Student: The target is the tRNA threonylcarbamoyladenosine biosynthesis protein TsaE from Planctomycetia: MKYSTLIFESHSISDTLRFGRAFADALPEQAAVALHGTLGAGKTLLVQGMASALGIDPHTVTSPTFVICNEYIGRKTLIHADVYRLNDSDDFLAIGGAEWFQSNAITLIEWAEKIDDCLPLNLYTVTISQRSESARQILLESPCQGVTDAVSAAIMAS

The starting nanobody is: QVQLVESGGGLVQTGGSLRLSCAASGRTFSSVAMGWFRQAPGKEREFVSSIITDTGRTFYANSVKGRFTISRDNAKNTVYLQMNSLKAEDTAVYYCAAARLFIVDDFNEALYDYWGQGTQVTVSS

In silico complex, binder last:
Amino acid sequence: MKYSTLIFESHSISDTLRFGRAFADALPEQAAVALHGTLGAGKTLLVQGMASALGIDPHTVTSPTFVICNEYIGRKTLIHADVYRLNDSDDFLAIGGAEWFQSNAITLIEWAEKIDDCLPLNLYTVTISQRSESARQILLESPCQGVTDAVSAAIMAS
Amino acid sequence: QVQLVESGGGLVQTGGSLRLSCAASGRTFSSVAMGWFRQAPGKEREFVSSIITDTGRTFYANSVKGRFTISRDNAKNTVYLQMNSLKAEDTAVYYCAAARLFIVDDFNEALYDYWGQGTQVTVSS
């Protein structure tokens, strides 16, 4: 399996939303995504962009930190989970989290390193870092070159 | 508006050296990668070298590897191309380019958002 790396500089809210839309459209209907970034880096904003591309009202998208998991149903199903409050993989398995990866859904996991031994081998990784107050860097590591190419094409076209 | 301004081109003899510079103008210019492309008369523009802004990781076309060195001055938003052991086949207009999106090991010029006007490099025997 060959991983590809895409690096994107976001200068605005609209840039991050655009990345989210491109990513959601490029992903297969069943995919596991580790989503990294500090609080306030733009993780929920990226997910709002993904939701809008899938026909999900982005205003319904909220952070899953306290509720652990939110499920959104659109053209593709989006599961957005934050496992920060879980102790380990045993807790993740106890809440049925492993079944999310086998469902027909895009599963986004924040703090995925806490459940590393439960993650599938075909894992996408997205990291959002703050560059300045308005600028972010978004790093995509993809097990599929086709997804990387599709994201690039969609961003360059808009 | 961001402008890239190349300098350092000129006429040099085979085996000689030149150093190209590319300065980005603009108060808030930011990019994930900067690089160099070149276009010889009658040929398509081709990738020469690039550098990732944050990591400093460099990439080179096979035809220049070992002879050219790309570097970046982080404080000045300036990239340099040190060209050594120049050959007649290096004669071209050299373009500086910058990208807000970069795919590792993908050197397609379509990924680059910003371009300079070019600087002529002529290598004579």

Where do they meet?

Tutor: The nanobody's CDR3 runs along a target strand, making backbone hydrogen bonds with Thr5, Ile7 and Glu9, and reaches the neighboring helix around Thr148 to Ile155. CDR1 and CDR2 sit by target Ile7, Glu9, Arg131 and Gln137. Numbering is sequential along each chain, not by an antibody scheme. All structures and binding effects here are computed, not measured.

Student: What does isoleucine 103 to valine do in CDR3?

Tutor: It is predicted to be neutral. Valine rests against target Leu6 and Thr148 just as isoleucine does, so the extra carbon seems dispensable. The parent sequence, meaning the best so far, stays unchanged.

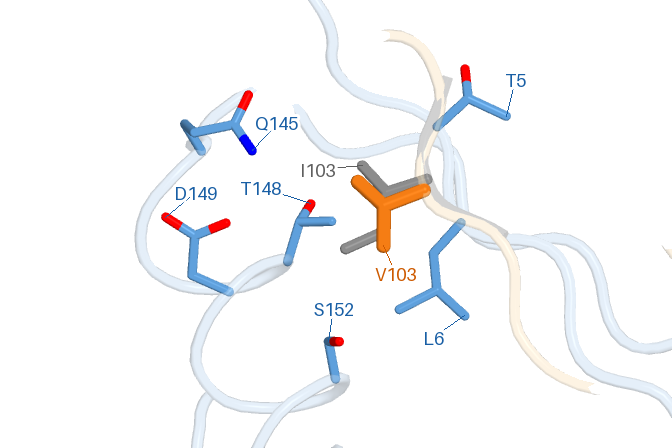
Isoleucine 103 to valine is shown near target Leu6 and Thr148, with the old side chain gray, the new one orange and target residues blue. Only one of the repeated predictions is pictured each time, with dashes for its possible hydrogen bonds; some don't hold up in repeat predictions, and the text doesn't count them.

Student: And serine 31 to tyrosine, in CDR1?

Tutor: That is predicted to be tolerated, without gain, so serine stays. Serine only grazes target Glu9 and Arg131, and tyrosine only grazes Glu9. The ring apparently finds little to hold.

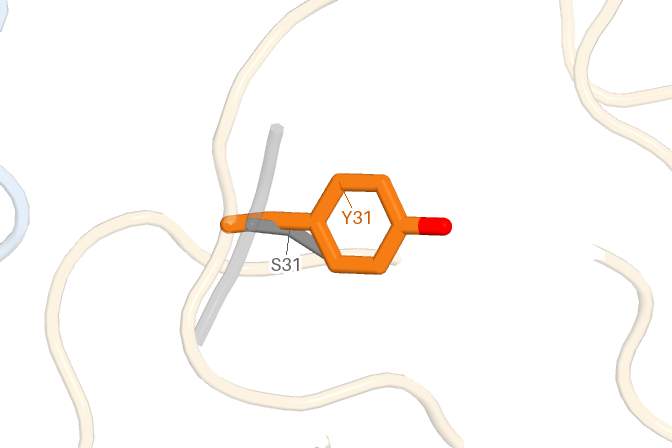
Serine 31 to tyrosine is shown with no target residue close enough to draw.

Student: What about its neighbor, valine 32 to glycine?

Tutor: The calculation strongly disfavors it. Valine lies against target Ile7, Phe8 and Glu9, while the glycine design has no reliable placement. Removing the side chain probably costs packing and loosens CDR1.

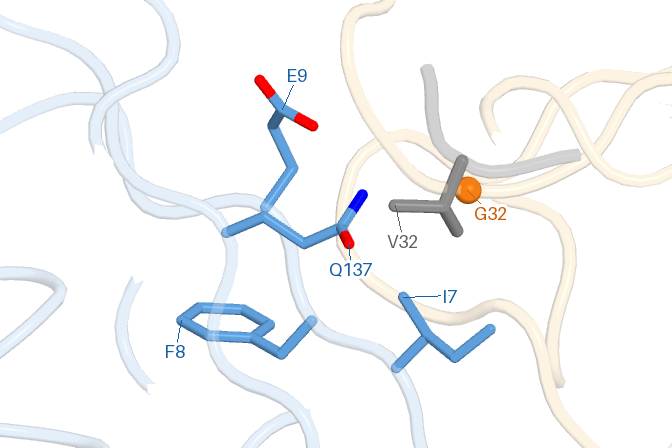
Valine 32 to glycine is overlaid on the parent pose near target Ile7, Phe8 and Glu9.

Student: And valine 32 to alanine?

Tutor: This is predicted to be beneficial and becomes the parent sequence. Alanine keeps only the contact with target Ile7. Perhaps space is tight against the strand, and a methyl group supplies some packing without crowding it.

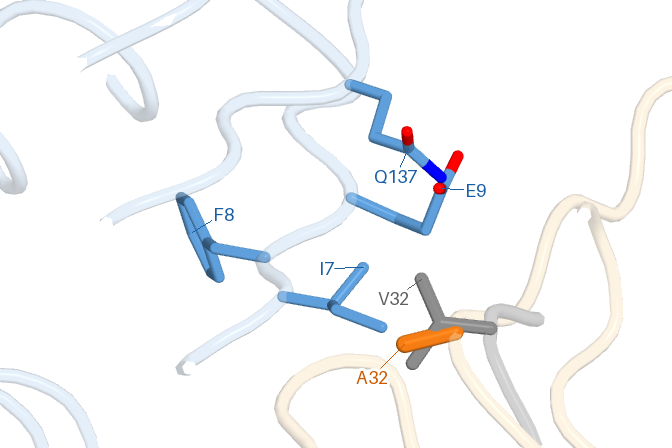
Valine 32 to alanine is shown beside target Ile7, Phe8 and Glu9.

Student: In CDR2, how does aspartate 54 to serine fare?

Tutor: It is superior by the score and is carried forward. Aspartate's salt bridge with target Arg131 gives way to a serine hydrogen bond with Gln137. An exposed salt bridge can be worth little once the cost of shedding water is paid, which may explain the preference.

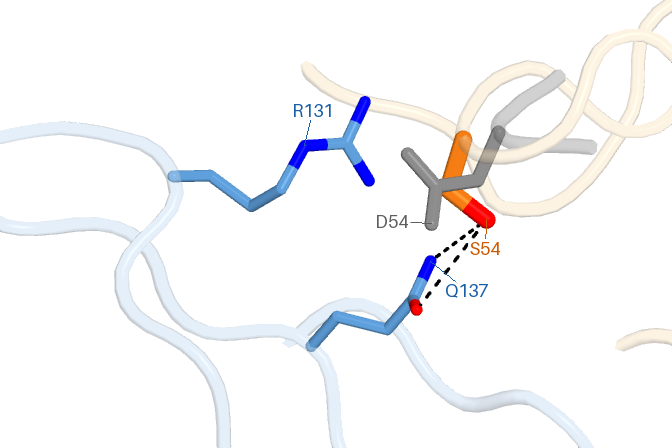
Aspartate 54 to serine is shown with target Arg131 and Gln137.

Student: Suppose we combine serine 54 to histidine with leucine 101 to phenylalanine, phenylalanine 102 to tryptophan and valine 104 to asparagine in CDR3?

Tutor: The combination is predicted to be very damaging. In the parent sequence, Ser54 bonds to target Gln137, Leu101 nestles among Leu6, Phe8, Ser152 and Ile155, and positions 102 and 104 pair with the target strand. This design yields no dependable pose. Added bulk may be responsible, but no single substitution can be blamed.

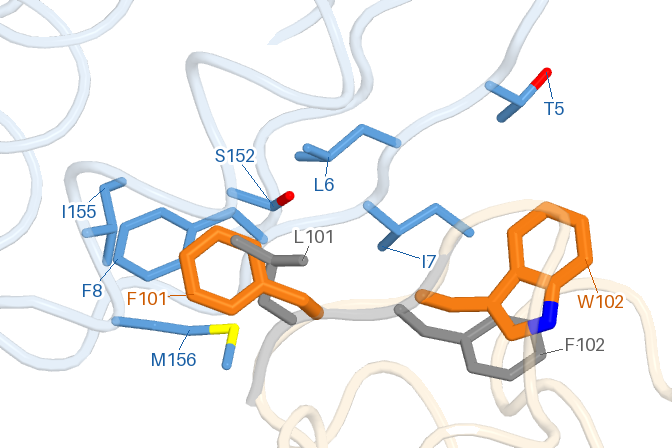
Leucine 101 to phenylalanine and phenylalanine 102 to tryptophan are shown near target Leu6, Ile7, Phe8 and Ile155.

Student: What happens with alanine 32 to asparagine?

Tutor: The predicted effect is severely harmful, and the binding position becomes uncertain. A larger, polar amide probably fits poorly where alanine's methyl meets target Ile7.

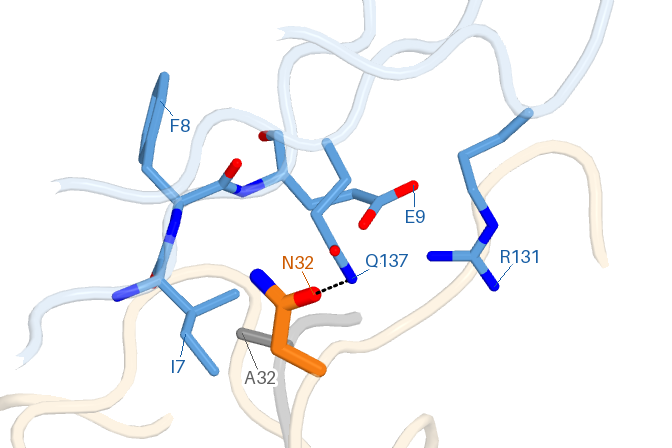
Alanine 32 to asparagine is shown near target Ile7, Glu9 and Gln137.

Student: And serine 31 to asparagine?

Tutor: It is far inferior by the score, with no trustworthy pose. Serine's marginal contacts with target Glu9 and Arg131 do not explain this, especially since the larger tyrosine is tolerated in the starting sequence.

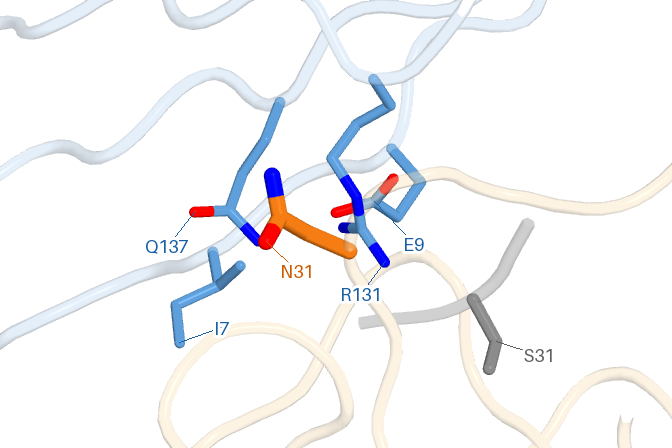
Serine 31 to asparagine is overlaid on the parent pose near target Glu9 and Arg131.

Student: What about serine 31 to threonine together with valine 104 to aspartate, aspartate 105 to serine and asparagine 108 to serine in CDR3?

Tutor: The calculation favors this set, and all four enter the parent sequence. Asp104 keeps the backbone pairing with target Thr5, adds a hydrogen bond to that backbone and touches Ser4. Position 105, previously without a steady partner, now hydrogen-bonds to target Gln145 and Asp149. Thr31 remains peripheral, and position 108 still makes no lasting contact.

Nearby, Leu101 gains target Met156, Phe102 gains packing on Ile7, and Ile103 trades Leu6 for Asp149. Replacing a negative charge near target Asp149 with a hydroxyl plausibly helps, though this design cannot apportion the credit.

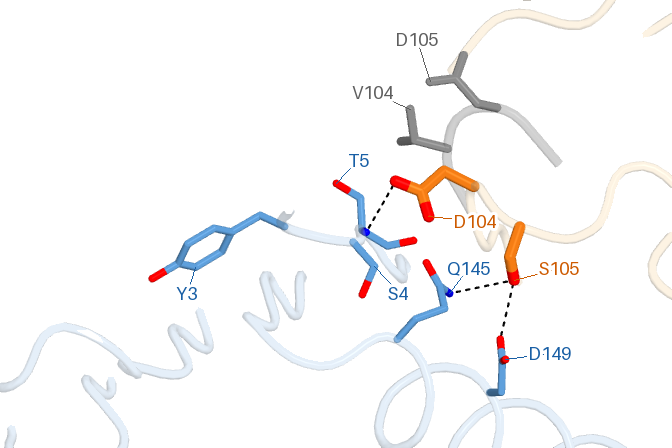
Valine 104 to aspartate and aspartate 105 to serine are shown with target Ser4, Thr5, Gln145 and Asp149.

Student: Within CDR3, what of arginine 100 to glutamine, phenylalanine 102 to leucine, aspartate 104 to alanine and leucine 111 to tryptophan?

Tutor: Together they are predicted to be highly deleterious, although the backbone pairing survives. Gln100 offers target Asp15 a hydrogen bond in place of arginine's salt bridge. Leu102 still covers Ile7, and Trp111 touches Ser152 as well as Met156. Ala104 loses target Ser4 and the extra bond to Thr5, while Ile103 and Ser105 lose some helix packing. These losses may add up, but their shares are unknown.

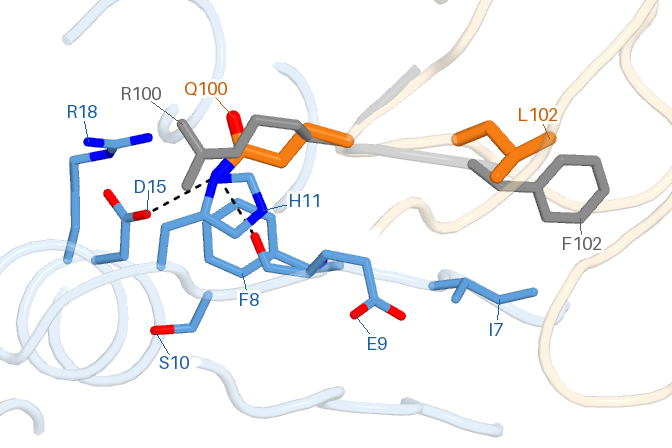
Arginine 100 to glutamine and phenylalanine 102 to leucine are shown with target Ile7, Glu9, His11 and Asp15.

Student: How about alanine 32 to aspartate?

Tutor: It is strongly disfavored by the calculation. Aspartate gains a hydrogen bond to target Gln137, but gives up Ile7 and presses its negative charge against Glu9. Nanobody Ser30 also loses its bonds to Glu9 and His11, suggesting that repulsion displaces CDR1.

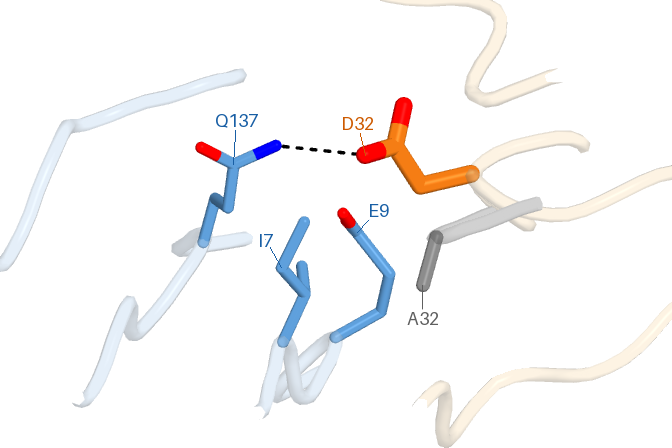
Alanine 32 to aspartate is shown with target Ile7, Glu9 and Gln137.

Student: And serine 105 to isoleucine?

Tutor: That is predicted to be harmful. Isoleucine still touches target Gln145 but, lacking a hydroxyl, loses the hydrogen bonds to Gln145 and Asp149, the likely cost. Ile103 also shifts from target Asp149 back to Leu6.

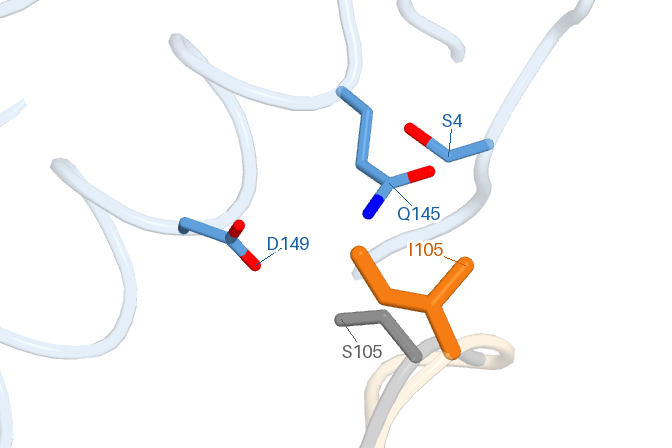
Serine 105 to isoleucine is shown beside target Gln145 and Asp149.

Student: What about serine 105 to aspartate, the starting residue?

Tutor: By the score, it is inferior. Aspartate forms a salt bridge with target Lys2 but abandons Gln145 and Asp149, and both Ile103 and Asp104 lose packing. Because only position 105 changes, this supports a contribution from serine to the earlier combined gain.

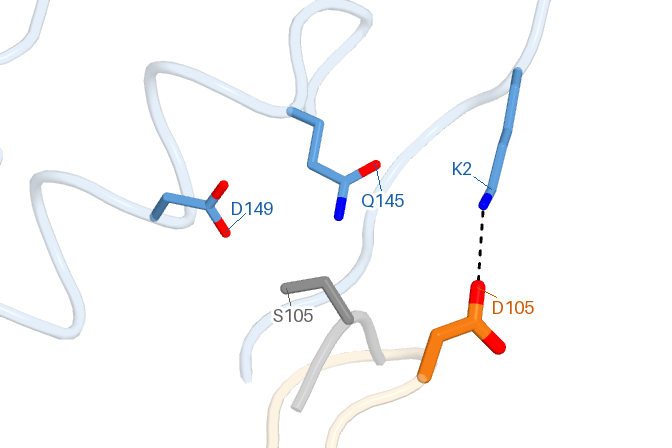
Serine 105 to aspartate is shown with target Lys2, Gln145 and Asp149.

Student: How does a design with alanine 32 to tryptophan, phenylalanine 102 to tyrosine, isoleucine 103 to glutamine and leucine 111 to tryptophan compare?

Tutor: It is predicted to be severely damaging, and no convincing complex emerges. The original residues pack against target Ile7 and the helix from Thr148 to Met156. Tryptophan at the apparently cramped position 32 is a suspect, but the effects cannot be separated.

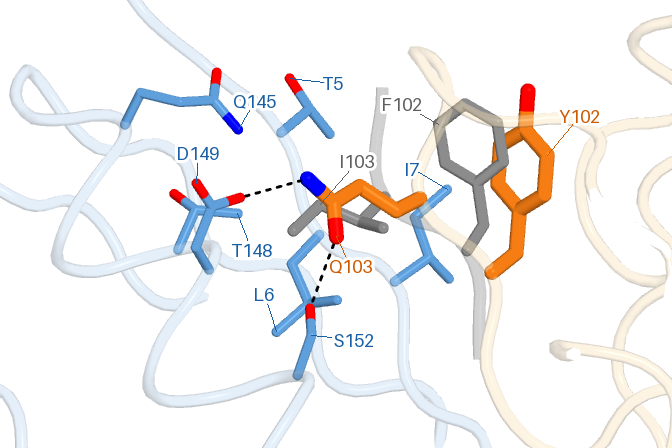
Isoleucine 103 to glutamine and phenylalanine 102 to tyrosine are shown near target Ile7, Thr148, Asp149 and Ser152.

Student: And phenylalanine 102 to proline alone?

Tutor: The calculation weighs heavily against it, leaving the pose unresolved. Phe102 both packs against target Ile7 and hydrogen-bonds to it backbone to backbone. Proline lacks an amide hydrogen and restricts the chain, so it probably breaks the strand pairing.

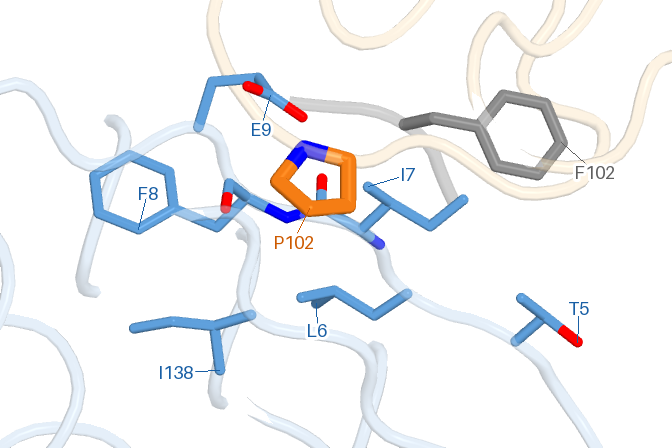
Phenylalanine 102 to proline is overlaid on the parent pose near target Thr5, Leu6 and Ile7.

Student: What does serine 105 to leucine do?

Tutor: It is predicted to be deleterious. Leucine makes no steady target contact where serine bonds to Gln145 and Asp149. Asp104 gains a hydrogen bond to target Thr5 but loses Ser4, and Ile103 loses Ser152. This polar patch again seems to prefer a hydroxyl.

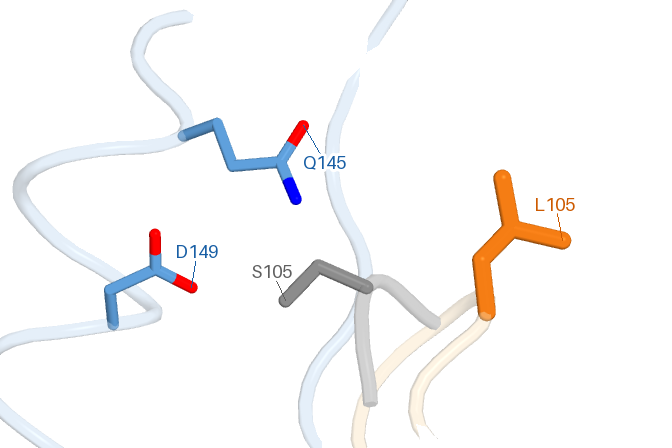
Serine 105 to leucine is shown near target Gln145 and Asp149.

Student: And leucine 101 to phenylalanine by itself?

Tutor: It is markedly inferior by the score. The ring keeps target Leu6, Phe8, Ser152 and Ile155 but loses Met156. Ile103 loses Asp149 and Ser152, and Ser30 its backbone bond to His11. Phenylalanine seems to fit the pocket between strand and helix only by shifting the loops, which could also contribute to the earlier combination containing it.

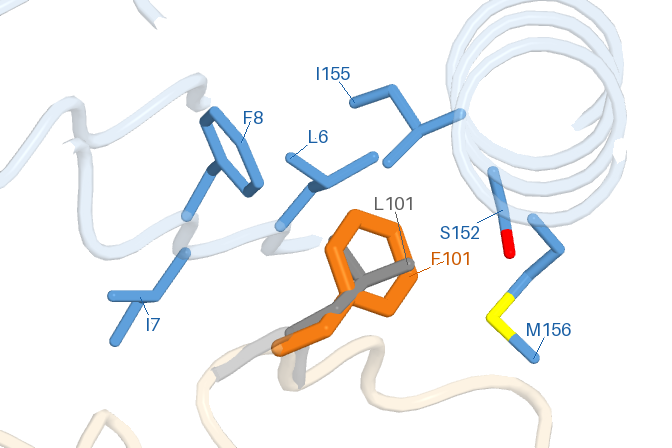
Leucine 101 to phenylalanine is shown among target Leu6, Phe8, Ser152, Ile155 and Met156.

Student: What about alanine 32 to tyrosine, isoleucine 52 to valine in CDR2, leucine 101 to tyrosine and isoleucine 103 to histidine?

Tutor: This set is predicted to be very harmful, with no credible docking. Ala32 and Ile52 normally meet target Ile7, while Leu101 and Ile103 lie against the helix. Rings at 32 and 101 may overfill their spaces, though no substitution is isolated here.

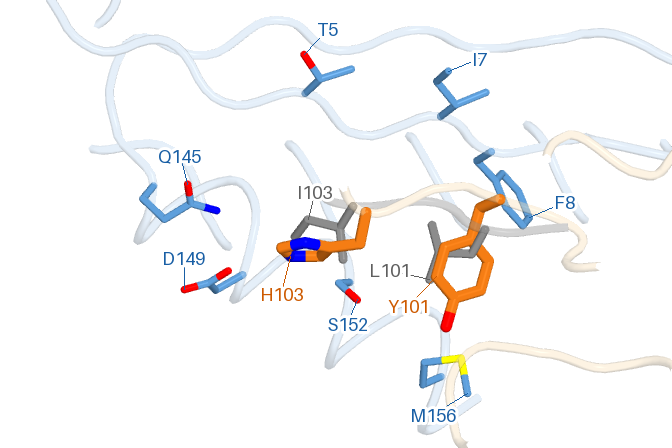
Leucine 101 to tyrosine and isoleucine 103 to histidine are overlaid on the parent pose near target Phe8, Asp149, Ser152 and Met156.

Student: Which design is best overall?

Tutor: The one carrying Thr31, Ala32, Ser54, Asp104, Ser105 and Ser108. It is far superior to the start by the score, and its interface is predicted with confidence: QVQLVESGGGLVQTGGSLRLSCAASGRTFSTAAMGWFRQAPGKEREFVSSIITSTGRTFYANSVKGRFTISRDNAKNTVYLQMNSLKAEDTAVYYCAAARLFIDSDFSEALYDYWGQGTQVTVSS

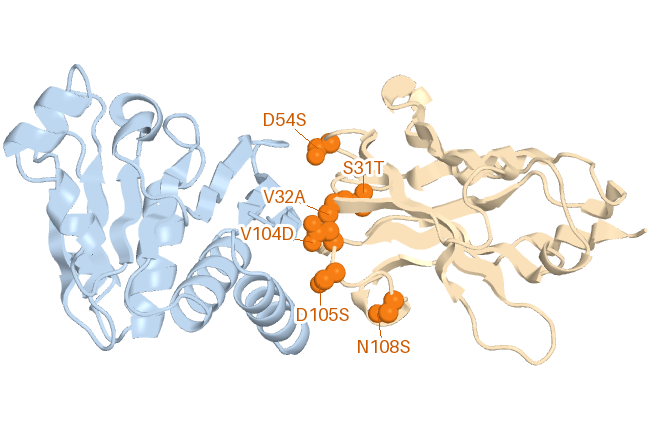
The final complex shows the target in pale blue and the nanobody in pale orange, with side chains that differ from the start as orange spheres.

Student: So what does this target want from a binder?

Tutor: The predictions favor a CDR3 whose positions 100, 102 and 104 pair with the backbone of target Glu9, Ile7 and Thr5. Leucine suits the largely hydrophobic pocket at 101, and isoleucine or valine suits 103. Arg100 pairs with target Asp15, though its value is not tested alone. Serine is preferred at 105, facing target Gln145 and Asp149, and at 54, facing Gln137. Position 32 does best with alanine against target Ile7.

The predictions argue against proline at 102, phenylalanine at 101, aspartate or branched hydrophobic residues at 105, asparagine at 31, and glycine, asparagine or aspartate at 32. On this surface, close fit and well-placed hydrogen bonds appear to count for more than added bulk.